Scientist: The target is a DUF4286 family protein from unclassified Betaproteobacteria: MKTRTLLLLRFNIVAEKEDELNKWYDEVHLPSVVACPGFLSGRRFRANTLPTKAKGINVGKVAKYMTLYELESPAAYETKEFQQARGFREFVPFLSDVTLEMYEEIKCIEKEE

The starting antibody Fv is: VH: EVKLVESEGGLVQPGSSMKFSCTASGFTFSLAYMAWVRQVPGKGLEWVANIGGLGTSTDYLDSLKSRFIISRDNAKNILYLQMSSLKSEDTATYYCARDYLGPFLRYWGQGTTLTVSS VL: DIVMTQSQKFMSTSVGDRVSVTCKASQNIKDFLAWYQQKPGQSPKALIYSAKFRASGVPDRFTGSGSGTDFTLTINNVQSEDLAYFCQQTFSDKRTFGGGTKLEIK

Structure prediction before any mutation:
């Protein structure tokens, strides 16, 4: 039984490069990464503002952008194709708060219709 | 802050073994592409070995493949280089290095020196 | 293995000069090339990646150009601390270096 693997990327980008990065990421980078062996999907997200009054929730700094990749397994991360597709090209000096994390699914429940 | 700190170097005789470690902090080590690069005194840089973030993908300079083993302990954030059957030509400063958001070695340790001499 | 050749091992220059350091790959490596600087007694420092993009904190007097097999690092306004430069191909998993070019400052 195959388990889902997720690769999670978060970052901030300086305002001056934001539109250019989003265009490149949506049109070139995201498709190129998802085309790599073992990648099933890729979805980009922009942060929502959390309520500052949320009790018991850390409302500290949140990276404005997140990408979620679904992988067949962790092995997808180490393919030659992915090693050539990864990276932020000219945008590297303009990024901040960059994190990359990998998660393995431990439980899935789907709602019945 | 990203930091890479190599273990202390040494003087060994030909035929000996030695293991270098590189302790990493300030980043997610378990997904980082890591490398060892060496430099003979007064000479250029020589790529030694690479290891993928999960530790399952390794590549070596062909002439070193039978004698050198790169490995990592992701729980302890340590990169290793195991060197055996050492020769005088292995005398060099060894650098631990890491790429960052592109295929280039963005972060380097301060280097550690191996001397192989009779 | 992909062989990286820096044909000039030494180059004489003066502070304020413009110099070009060349690097040739034994096969097409697209733009998968990095440039590093090394000062005496220090670890290498990344200057350029993907043939033309400057790493964070690198001044614009450093410019990278080329693709395929022929690459150039151009250094404007040479400083007294500009010493050794190395190219590296990052196209294959065996990421080999060029032999290096050392500037001799007069």
């Amino acid at each position: 039984m195959k388990t889902r693997t997720l690769l999670l990327l978060r970052f901030n980008i300086v305002a001056e490069k934001e539109d250019e990065l989003n265009k490149w990421y949506d049109e070139v980078h995201l498709p190129s990464v998802v085309a790599c062996p073992g990648f099933l999907s890729g979805r980009r997200f922009r942060a929502n503002t959390l309520p500052t009054k949320a009790k018991g929730i850390n409302v500290g700094k949140v990276a404005k952008y997140m990408t979620l990749y679904e992988l067949e397994s962790p092995a997808a991360y180490e393919t030659k194709e992915f090693q050539q597709a990864r990276g932020f090209r000219e945008f590297v000096p303009f990024l901040s708060d960059v994190t990359l994390e990998m998660y393995e699914e431990i439980k899935c429940i789907e709602k019945e219709e | 802050e990203v930091k890479l700190v190599e273990s202390e170097g040494g003087l060994v005789q030909p035929g000996s073994s030695m293991k270098f470690s590189c302790t990493a902090s300030g980043f997610t080590f378990s997904l980082a592409y890591m490398a060892w690069v060496r430099q003979v005194p007064g000479k250029g840089l020589e790529w030694v070995a690479n290891i993928g973030g999960l530790g399952t993908s390794t590549d070596y300079l062909d002439s070193l493949k039978s004698r050198f083993i790169i490995s990592r302990d992701n729980a302890k954030n340590i990169l290793y280089l195991q060197m055996s059957s050492l020769k005088s030509e292995d005398t060099a400063t060894y650098y631990c290095a890491r790429d960052y958001l592109g295929p280039f070695l963005r972060y380097w340790g301060q280097g550690t020196t191996l001397t192989v001499s009779s | 293995d992909i062989v990286m050749t820096q044909s000039q091992k030494f180059m004489s220059t003066s502070v304020g000069d413009r110099v070009s350091v060349t690097c040739k790959a034994s096969q097409n490596i697209k733009d998968f090339l990095a440039w590093y600087q090394q000062k005496p007694g220090q670890s290498p420092k990344a200057l350029i990646y993907s043939a033309k993009f400057r790493a964070s904190g690198v001044p614009d007097r450093f410019t990278g150009s080329g693709s395929g097999t022929d690459f150039t690092l151009t250094i404007n306004n040479v400083q007294s601390e500009d010493l050794a430069y190395f190219c590296q191909q990052t196209f294959s998993d065996k990421r080999t270096f060029g032999g290096g070019t050392k500037l001799e400052i007069k």

What does the site look like?

Colleague: It runs from a helical stretch bearing Tyr77, Glu78, Gln83, Gln84 and Arg86, past Phe88, Arg89 and Val92, to a strand containing Leu100 through Met102. Binder residues are labelled heavy or light and numbered sequentially along each chain; unlabelled residues are the target's. Structures and outcomes alike are computed predictions, not measurements.

Scientist: What happens with heavy Tyr33→Arg, heavy Gly53→Ile and light Phe91→Asn?

Colleague: Heavy Tyr33 grazes Gln83, while heavy Gly53 and light Phe91 make backbone hydrogen bonds to Glu78 and Gln84, respectively. This candidate scores far below the start. Heavy Arg33 gains a salt bridge to Glu78, heavy Ile53 meets Tyr77, and light Asn91 adds a bond to Gln84. However, heavy Leu54 loses Glu78 and heavy Leu31 its Tyr77 packing. These mixed changes leave the drop unexplained.

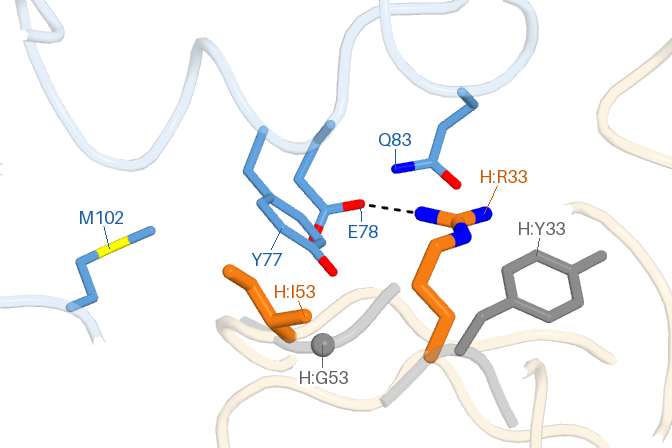
Heavy Gly53→Ile and Tyr33→Arg near Tyr77, Glu78 and Gln83, with old side chains gray, new ones orange and target residues blue. These views use one predicted model apiece and draw its polar contacts as dashes; some don't hold up in repeat predictions, and the text doesn't count them.

Scientist: And heavy Thr28→Val, Tyr100→Ile and Gly102→Thr?

Colleague: Heavy Tyr100 rests against Val92; heavy Thr28 brushes Leu100, and heavy Gly102 brushes Arg86 and Gly87. The result is a much poorer predicted binder. Heavy Ile100 contacts Arg86 and Leu100 instead, while heavy Leu101 leaves Val92 and moves its backbone bond from Phe88 to Gly87, suggesting an unfavorable shift of CDR-H3.

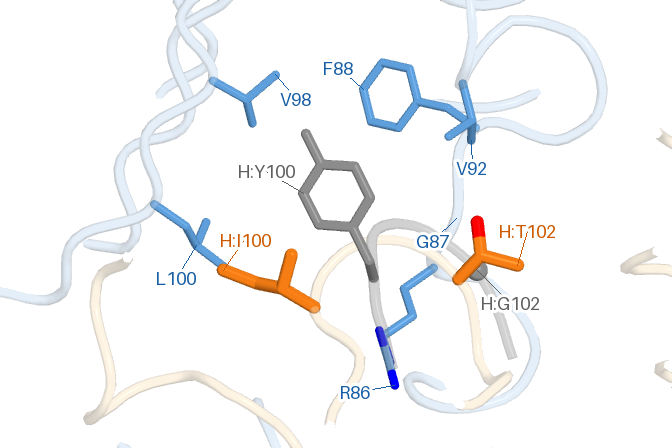
Heavy Tyr100→Ile and Gly102→Thr with Arg86, Phe88 and Val92.

Scientist: What about heavy Leu54→Asp with light Tyr49→Ser?

Colleague: Heavy Leu54 touches Pro74 and Glu78. Light Tyr49, a framework residue, lies against Arg89 and Val92 and bonds to Arg89's backbone. The candidate scores far lower, with no reliable placement. Aspartate may repel Glu78, and serine probably cannot replace the ring's packing.

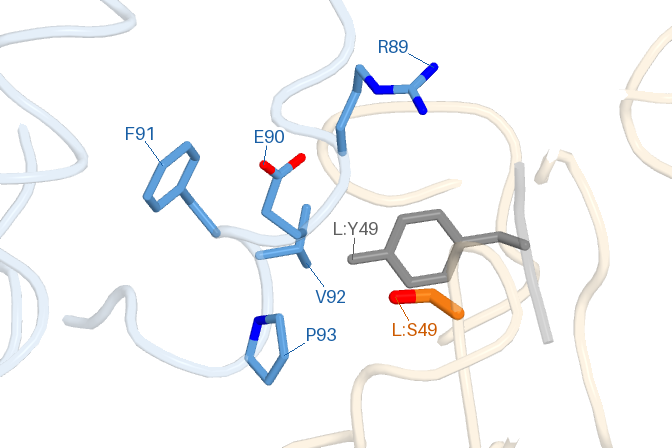
Light Tyr49→Ser with Arg89 and Val92.

Scientist: How do heavy Gly55→Pro and Ser57→Trp fare?

Colleague: Both original residues touch Glu78, the serine through a backbone hydrogen bond as well as packing. The pair scores below the start. Heavy Trp57 covers Glu78 and Gln83 without that bond, and heavy Leu101 loses Val92 and Val98. Added bulk may disturb hydrophobic packing elsewhere.

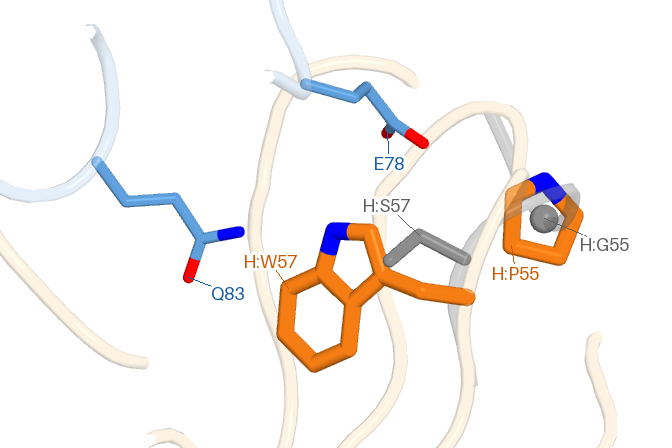
Heavy Ser57→Trp and Gly55→Pro with Glu78 and Gln83.

Scientist: Take heavy Leu101→Phe with light Ser50→Gln and Phe53→Ile.

Colleague: Heavy Leu101 nestles among Phe88, Val92 and Val98; light Ser50 skims Arg89, and light Phe53 lies across Arg89 and Glu90. Predicted binding is much poorer. The light replacements retain their contacts, while heavy Phe101 keeps its backbone bond to Phe88 but loses packing there. Leucine's shape may fit better than a rigid ring.

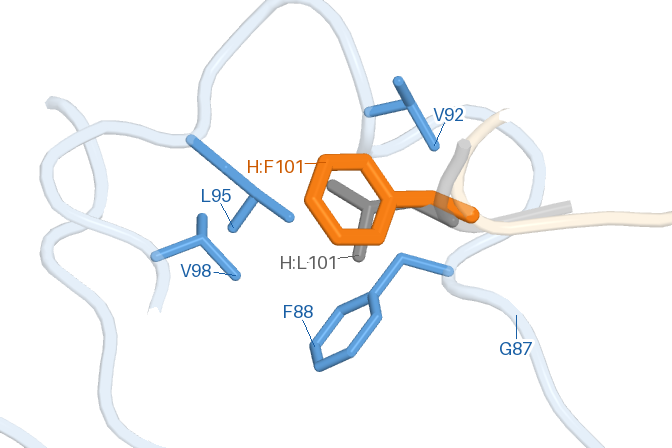
Heavy Leu101→Phe with Phe88, Val92 and Val98.

Scientist: What of heavy Gly53→Phe with light Phe32→Asn and Lys52→Ser?

Colleague: Heavy Gly53 bonds to Glu78, light Phe32 leans on Gln84, and light Lys52 has no lasting contact. This scores far below the start. Heavy Phe53 reaches Pro74, Tyr77, Glu78 and Met102, but nearby bonds to Glu78 disappear, and light Asn32 loses Gln84. Removing that aromatic contact may contribute.

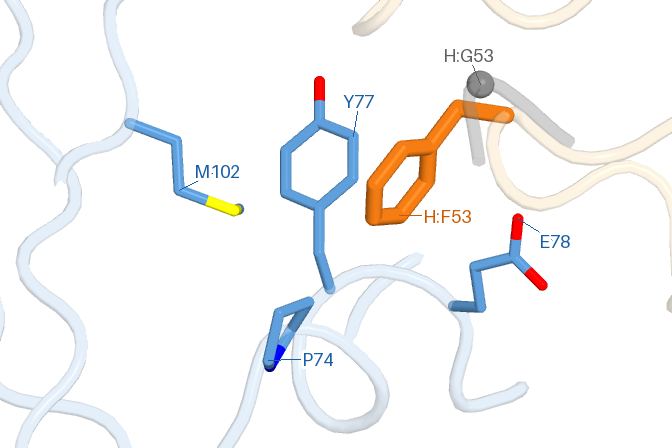
Heavy Gly53→Phe with Pro74, Tyr77, Glu78 and Met102.

Scientist: And heavy Leu31→Val with light Phe53→Tyr and Phe91→Tyr?

Colleague: Heavy Leu31 spans Tyr77 and Leu100 through Met102; light Phe53 touches Arg89 and Glu90, and light Phe91 bonds to Gln84. It is a poorer predicted binder. The tyrosines add no contacts, heavy Val31 misses Glu101, and heavy Leu101 loses Val92. Reduced packing is a plausible cause.

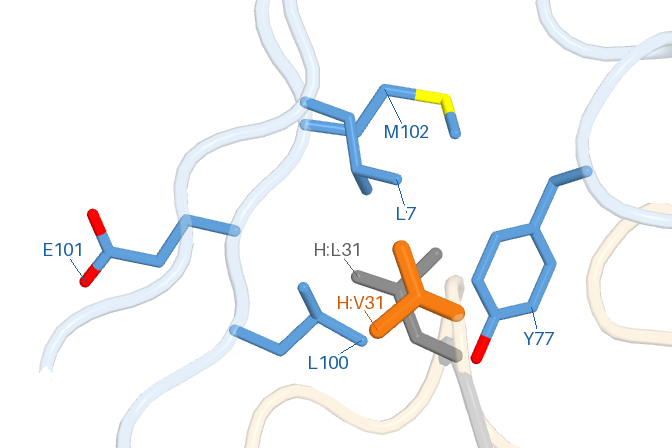
Heavy Leu31→Val with Tyr77, Leu100, Glu101 and Met102.

Scientist: What comes of heavy Gly53→Ile and Phe104→Trp?

Colleague: Heavy Gly53 has its Glu78 bond, and heavy Phe104 has no stable contact. The candidate scores above the start and becomes the current lead. Heavy Ile53 keeps the bond and presses against Tyr77 and Glu78, while heavy Trp104 grazes Val92. Added packing may outweigh the Glu78 bonds lost by heavy Thr56 and Ser57, though neither substitution earns credit alone.

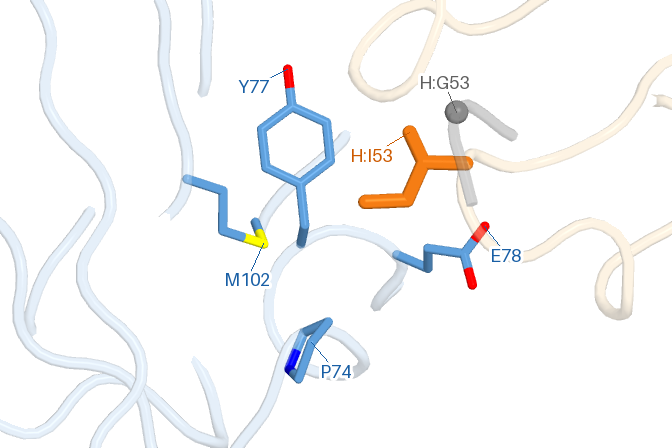
Heavy Gly53→Ile with Tyr77 and Glu78.

Scientist: On that lead, how about heavy Gly102→Lys with light Phe32→Leu and Ser56→Asn?

Colleague: Heavy Gly102 borders Arg86 and Gly87, light Phe32 contacts Gln84, and light Ser56 meets Pro93. This is a far poorer predicted binder, with no dependable arrangement on the target. Lysine could crowd or repel Arg86, and losing the ring beside Gln84 could also matter.

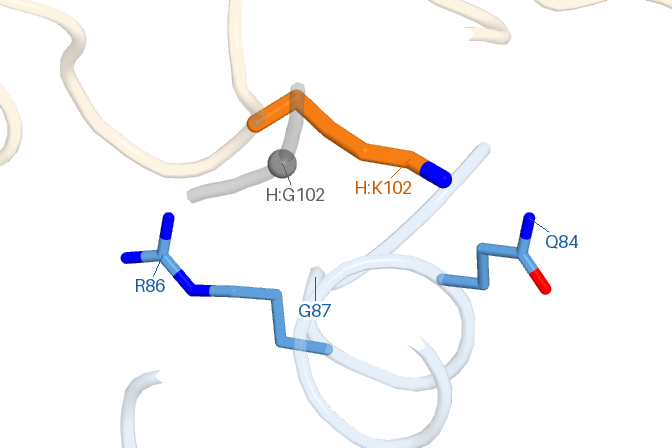
Heavy Gly102→Lys with Gln84, Arg86 and Gly87.

Scientist: Consider heavy Tyr33→Arg with light Phe91→Asn and Arg95→Tyr.

Colleague: Heavy Tyr33 now rests on Gln83, light Phe91 contacts Gln84, and light Arg95 sits near the similarly charged Arg86. The combination scores higher, and all three substitutions carry forward. Heavy Arg33 forms a salt bridge with Glu78, despite nearing Arg86, and light Asn91 and Lys30 gain bonds to Gln84. Light Tyr95 makes no persistent contact but may relieve repulsion. All the first candidate's substitutions are now present, so their value apparently depends on heavy Trp104, light Tyr95 or both.

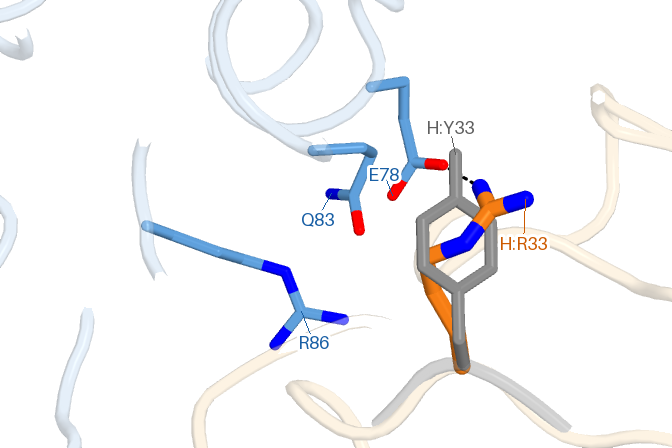
Heavy Tyr33→Arg with Glu78, Gln83 and Arg86.

Scientist: What about heavy Ile53→Met and Leu101→Phe with light Phe32→Gly?

Colleague: Heavy Ile53 touches Tyr77 and Glu78, heavy Leu101 engages Phe88, Val92 and Val98, and light Phe32 covers Gln84. The candidate scores far below the current lead, and its position is too uncertain to assign contacts. Disturbing three packing sites together may be responsible.

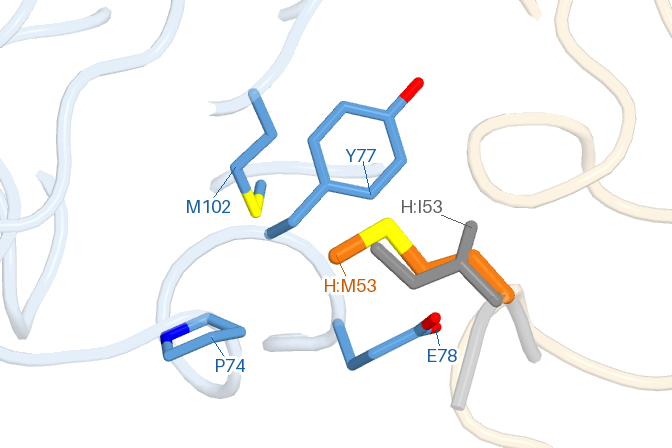
Heavy Ile53→Met with Tyr77 and Glu78.

Scientist: And heavy Leu31→Lys alone?

Colleague: Heavy Leu31 lies along Leu100 through Met102, its backbone bonded to Tyr77. Lysine makes a much poorer predicted binder. The strand packing survives, but the Tyr77 bond goes, as do heavy Thr28's bond to Leu100 and light Asp31's salt bridge with Arg89. Despite nearby Glu101, this largely hydrophobic patch seems to accommodate lysine badly.

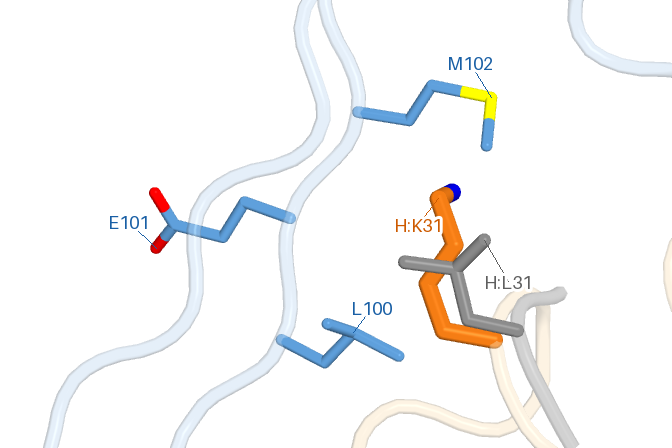
Heavy Leu31→Lys with Leu100, Glu101 and Met102.

Scientist: What does heavy Arg106→Tyr do?

Colleague: The arginine has no consistent target contact. The candidate scores about level with the current lead, which stays. Heavy Tyr106 reaches Val92 and light Tyr49 bonds to Val92's backbone, but light Asp31 loses its Arg89 salt bridge. The changes may cancel.

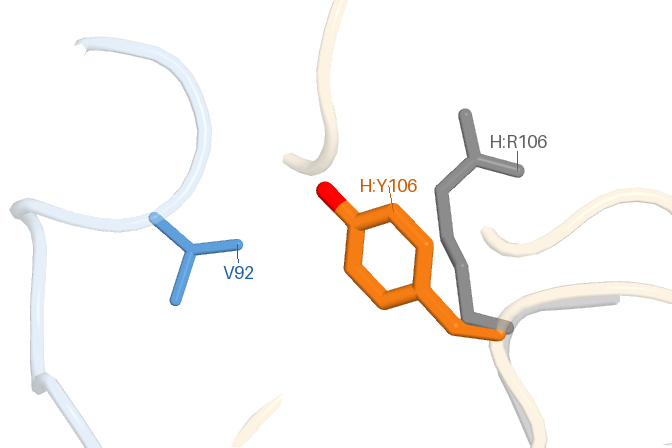
Heavy Arg106→Tyr with Val92.

Scientist: How about heavy Gly102→Leu with light Asn91→Phe?

Colleague: Heavy Gly102's backbone now bonds to Arg86, and light Asn91 bonds to Gln84 through both backbone and side chain. This pair scores below the current lead. Heavy Leu102 trades the Arg86 bond for Gly87 packing. Light Phe91 rests on Gln84 but keeps only the backbone bond, and light Lys30 loses its bond too. Packing seems an inadequate replacement for these polar contacts.

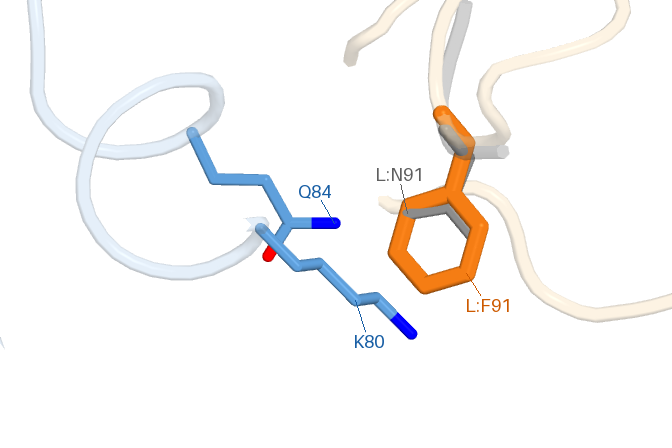
Light Asn91→Phe with Lys80 and Gln84.

Scientist: And heavy Phe29→Lys alone?

Colleague: The phenylalanine makes no sustained target contact. This is a better predicted binder and becomes the current lead. Heavy Lys29 only skims Leu100 and Glu101, but heavy Ser30 and Leu31 gain bonds to Leu100's backbone, and heavy Arg33 reaches Tyr77. Heavy Thr28 loses its Leu100 bond, and heavy Leu31 its Tyr77 bond and Met102 packing. The benefit probably comes from CDR-H1 settling differently along the strand.

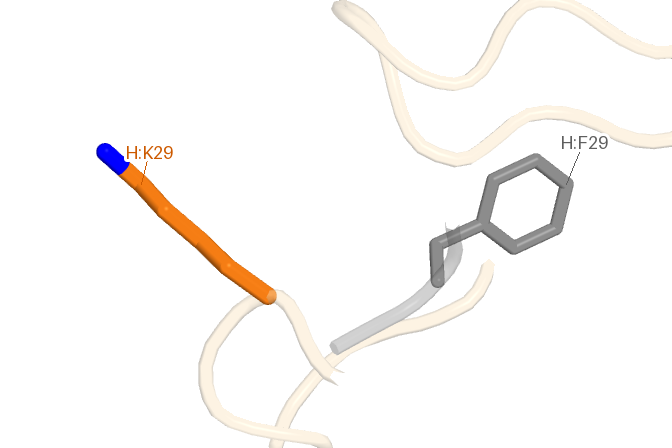
Heavy Phe29→Lys, with the old binder overlaid on the new pose and no target residue close enough to draw.

Scientist: What happens with heavy Leu31→Phe, Arg33→His and Asp99→Tyr?

Colleague: Heavy Leu31 bonds to Leu100's backbone, while heavy Arg33 and Asp99 form salt bridges with Glu78 and Arg86, respectively. The candidate scores far below the current lead. Heavy Phe31 and His33 still pack against the target, but heavy Tyr99 disengages. Losing both bridges and the bonds to Leu100 likely outweighs any new packing.

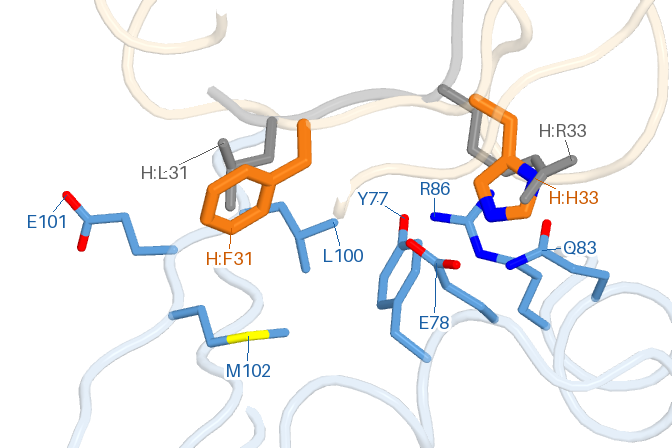
Heavy Arg33→His and Leu31→Phe with Glu78, Arg86 and Leu100.

Scientist: Which design comes out best overall?

Colleague: The one carrying heavy Phe29→Lys, Tyr33→Arg, Gly53→Ile and Phe104→Trp, plus light Phe91→Asn and Arg95→Tyr. It scores far above the start, with a confidently predicted interface: VH: EVKLVESEGGLVQPGSSMKFSCTASGFTKSLARMAWVRQVPGKGLEWVANIGILGTSTDYLDSLKSRFIISRDNAKNILYLQMSSLKSEDTATYYCARDYLGPWLRYWGQGTTLTVSS VL: DIVMTQSQKFMSTSVGDRVSVTCKASQNIKDFLAWYQQKPGQSPKALIYSAKFRASGVPDRFTGSGSGTDFTLTINNVQSEDLAYFCQQTNSDKYTFGGGTKLEIK

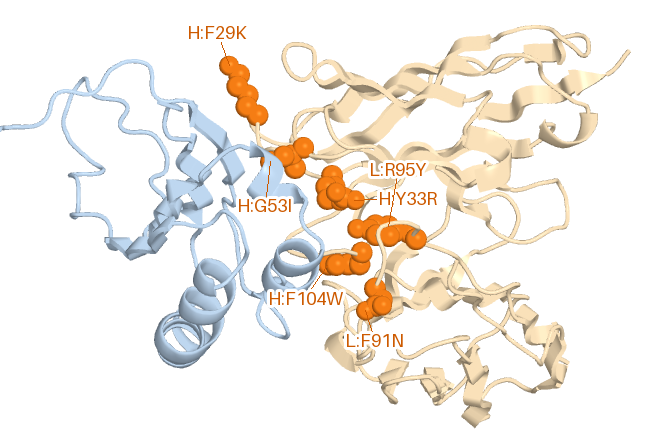
The final complex, with the target pale blue, the binder pale orange and side chains differing from the start as orange spheres.

Scientist: So what does this target want from a binder?

Colleague: The predictions favor complementary charges: heavy Arg33 for Glu78, heavy Asp99 for Arg86 and light Asp31 for Arg89. They favor aliphatic packing from heavy Ile53 on Tyr77 and heavy Leu101 among Phe88, Val92, Leu95 and Val98. Aromatic rings suit heavy Tyr100 and light Tyr49 at Val92, and light Phe32 at Gln84. Hydrogen bonds complete the interface, from light Asn91 to Gln84 and from heavy Ser30 and Leu31 to Leu100's backbone, apparently helped by heavy Lys29.

They disfavor lysine at heavy position 31. Candidates that enlarge heavy Gly102, put phenylalanine at heavy position 101 or remove those aromatic rings also score lower, though always alongside other substitutions. Overall, they favor added packing that preserves the salt bridges, with each substitution judged in the context of the rest.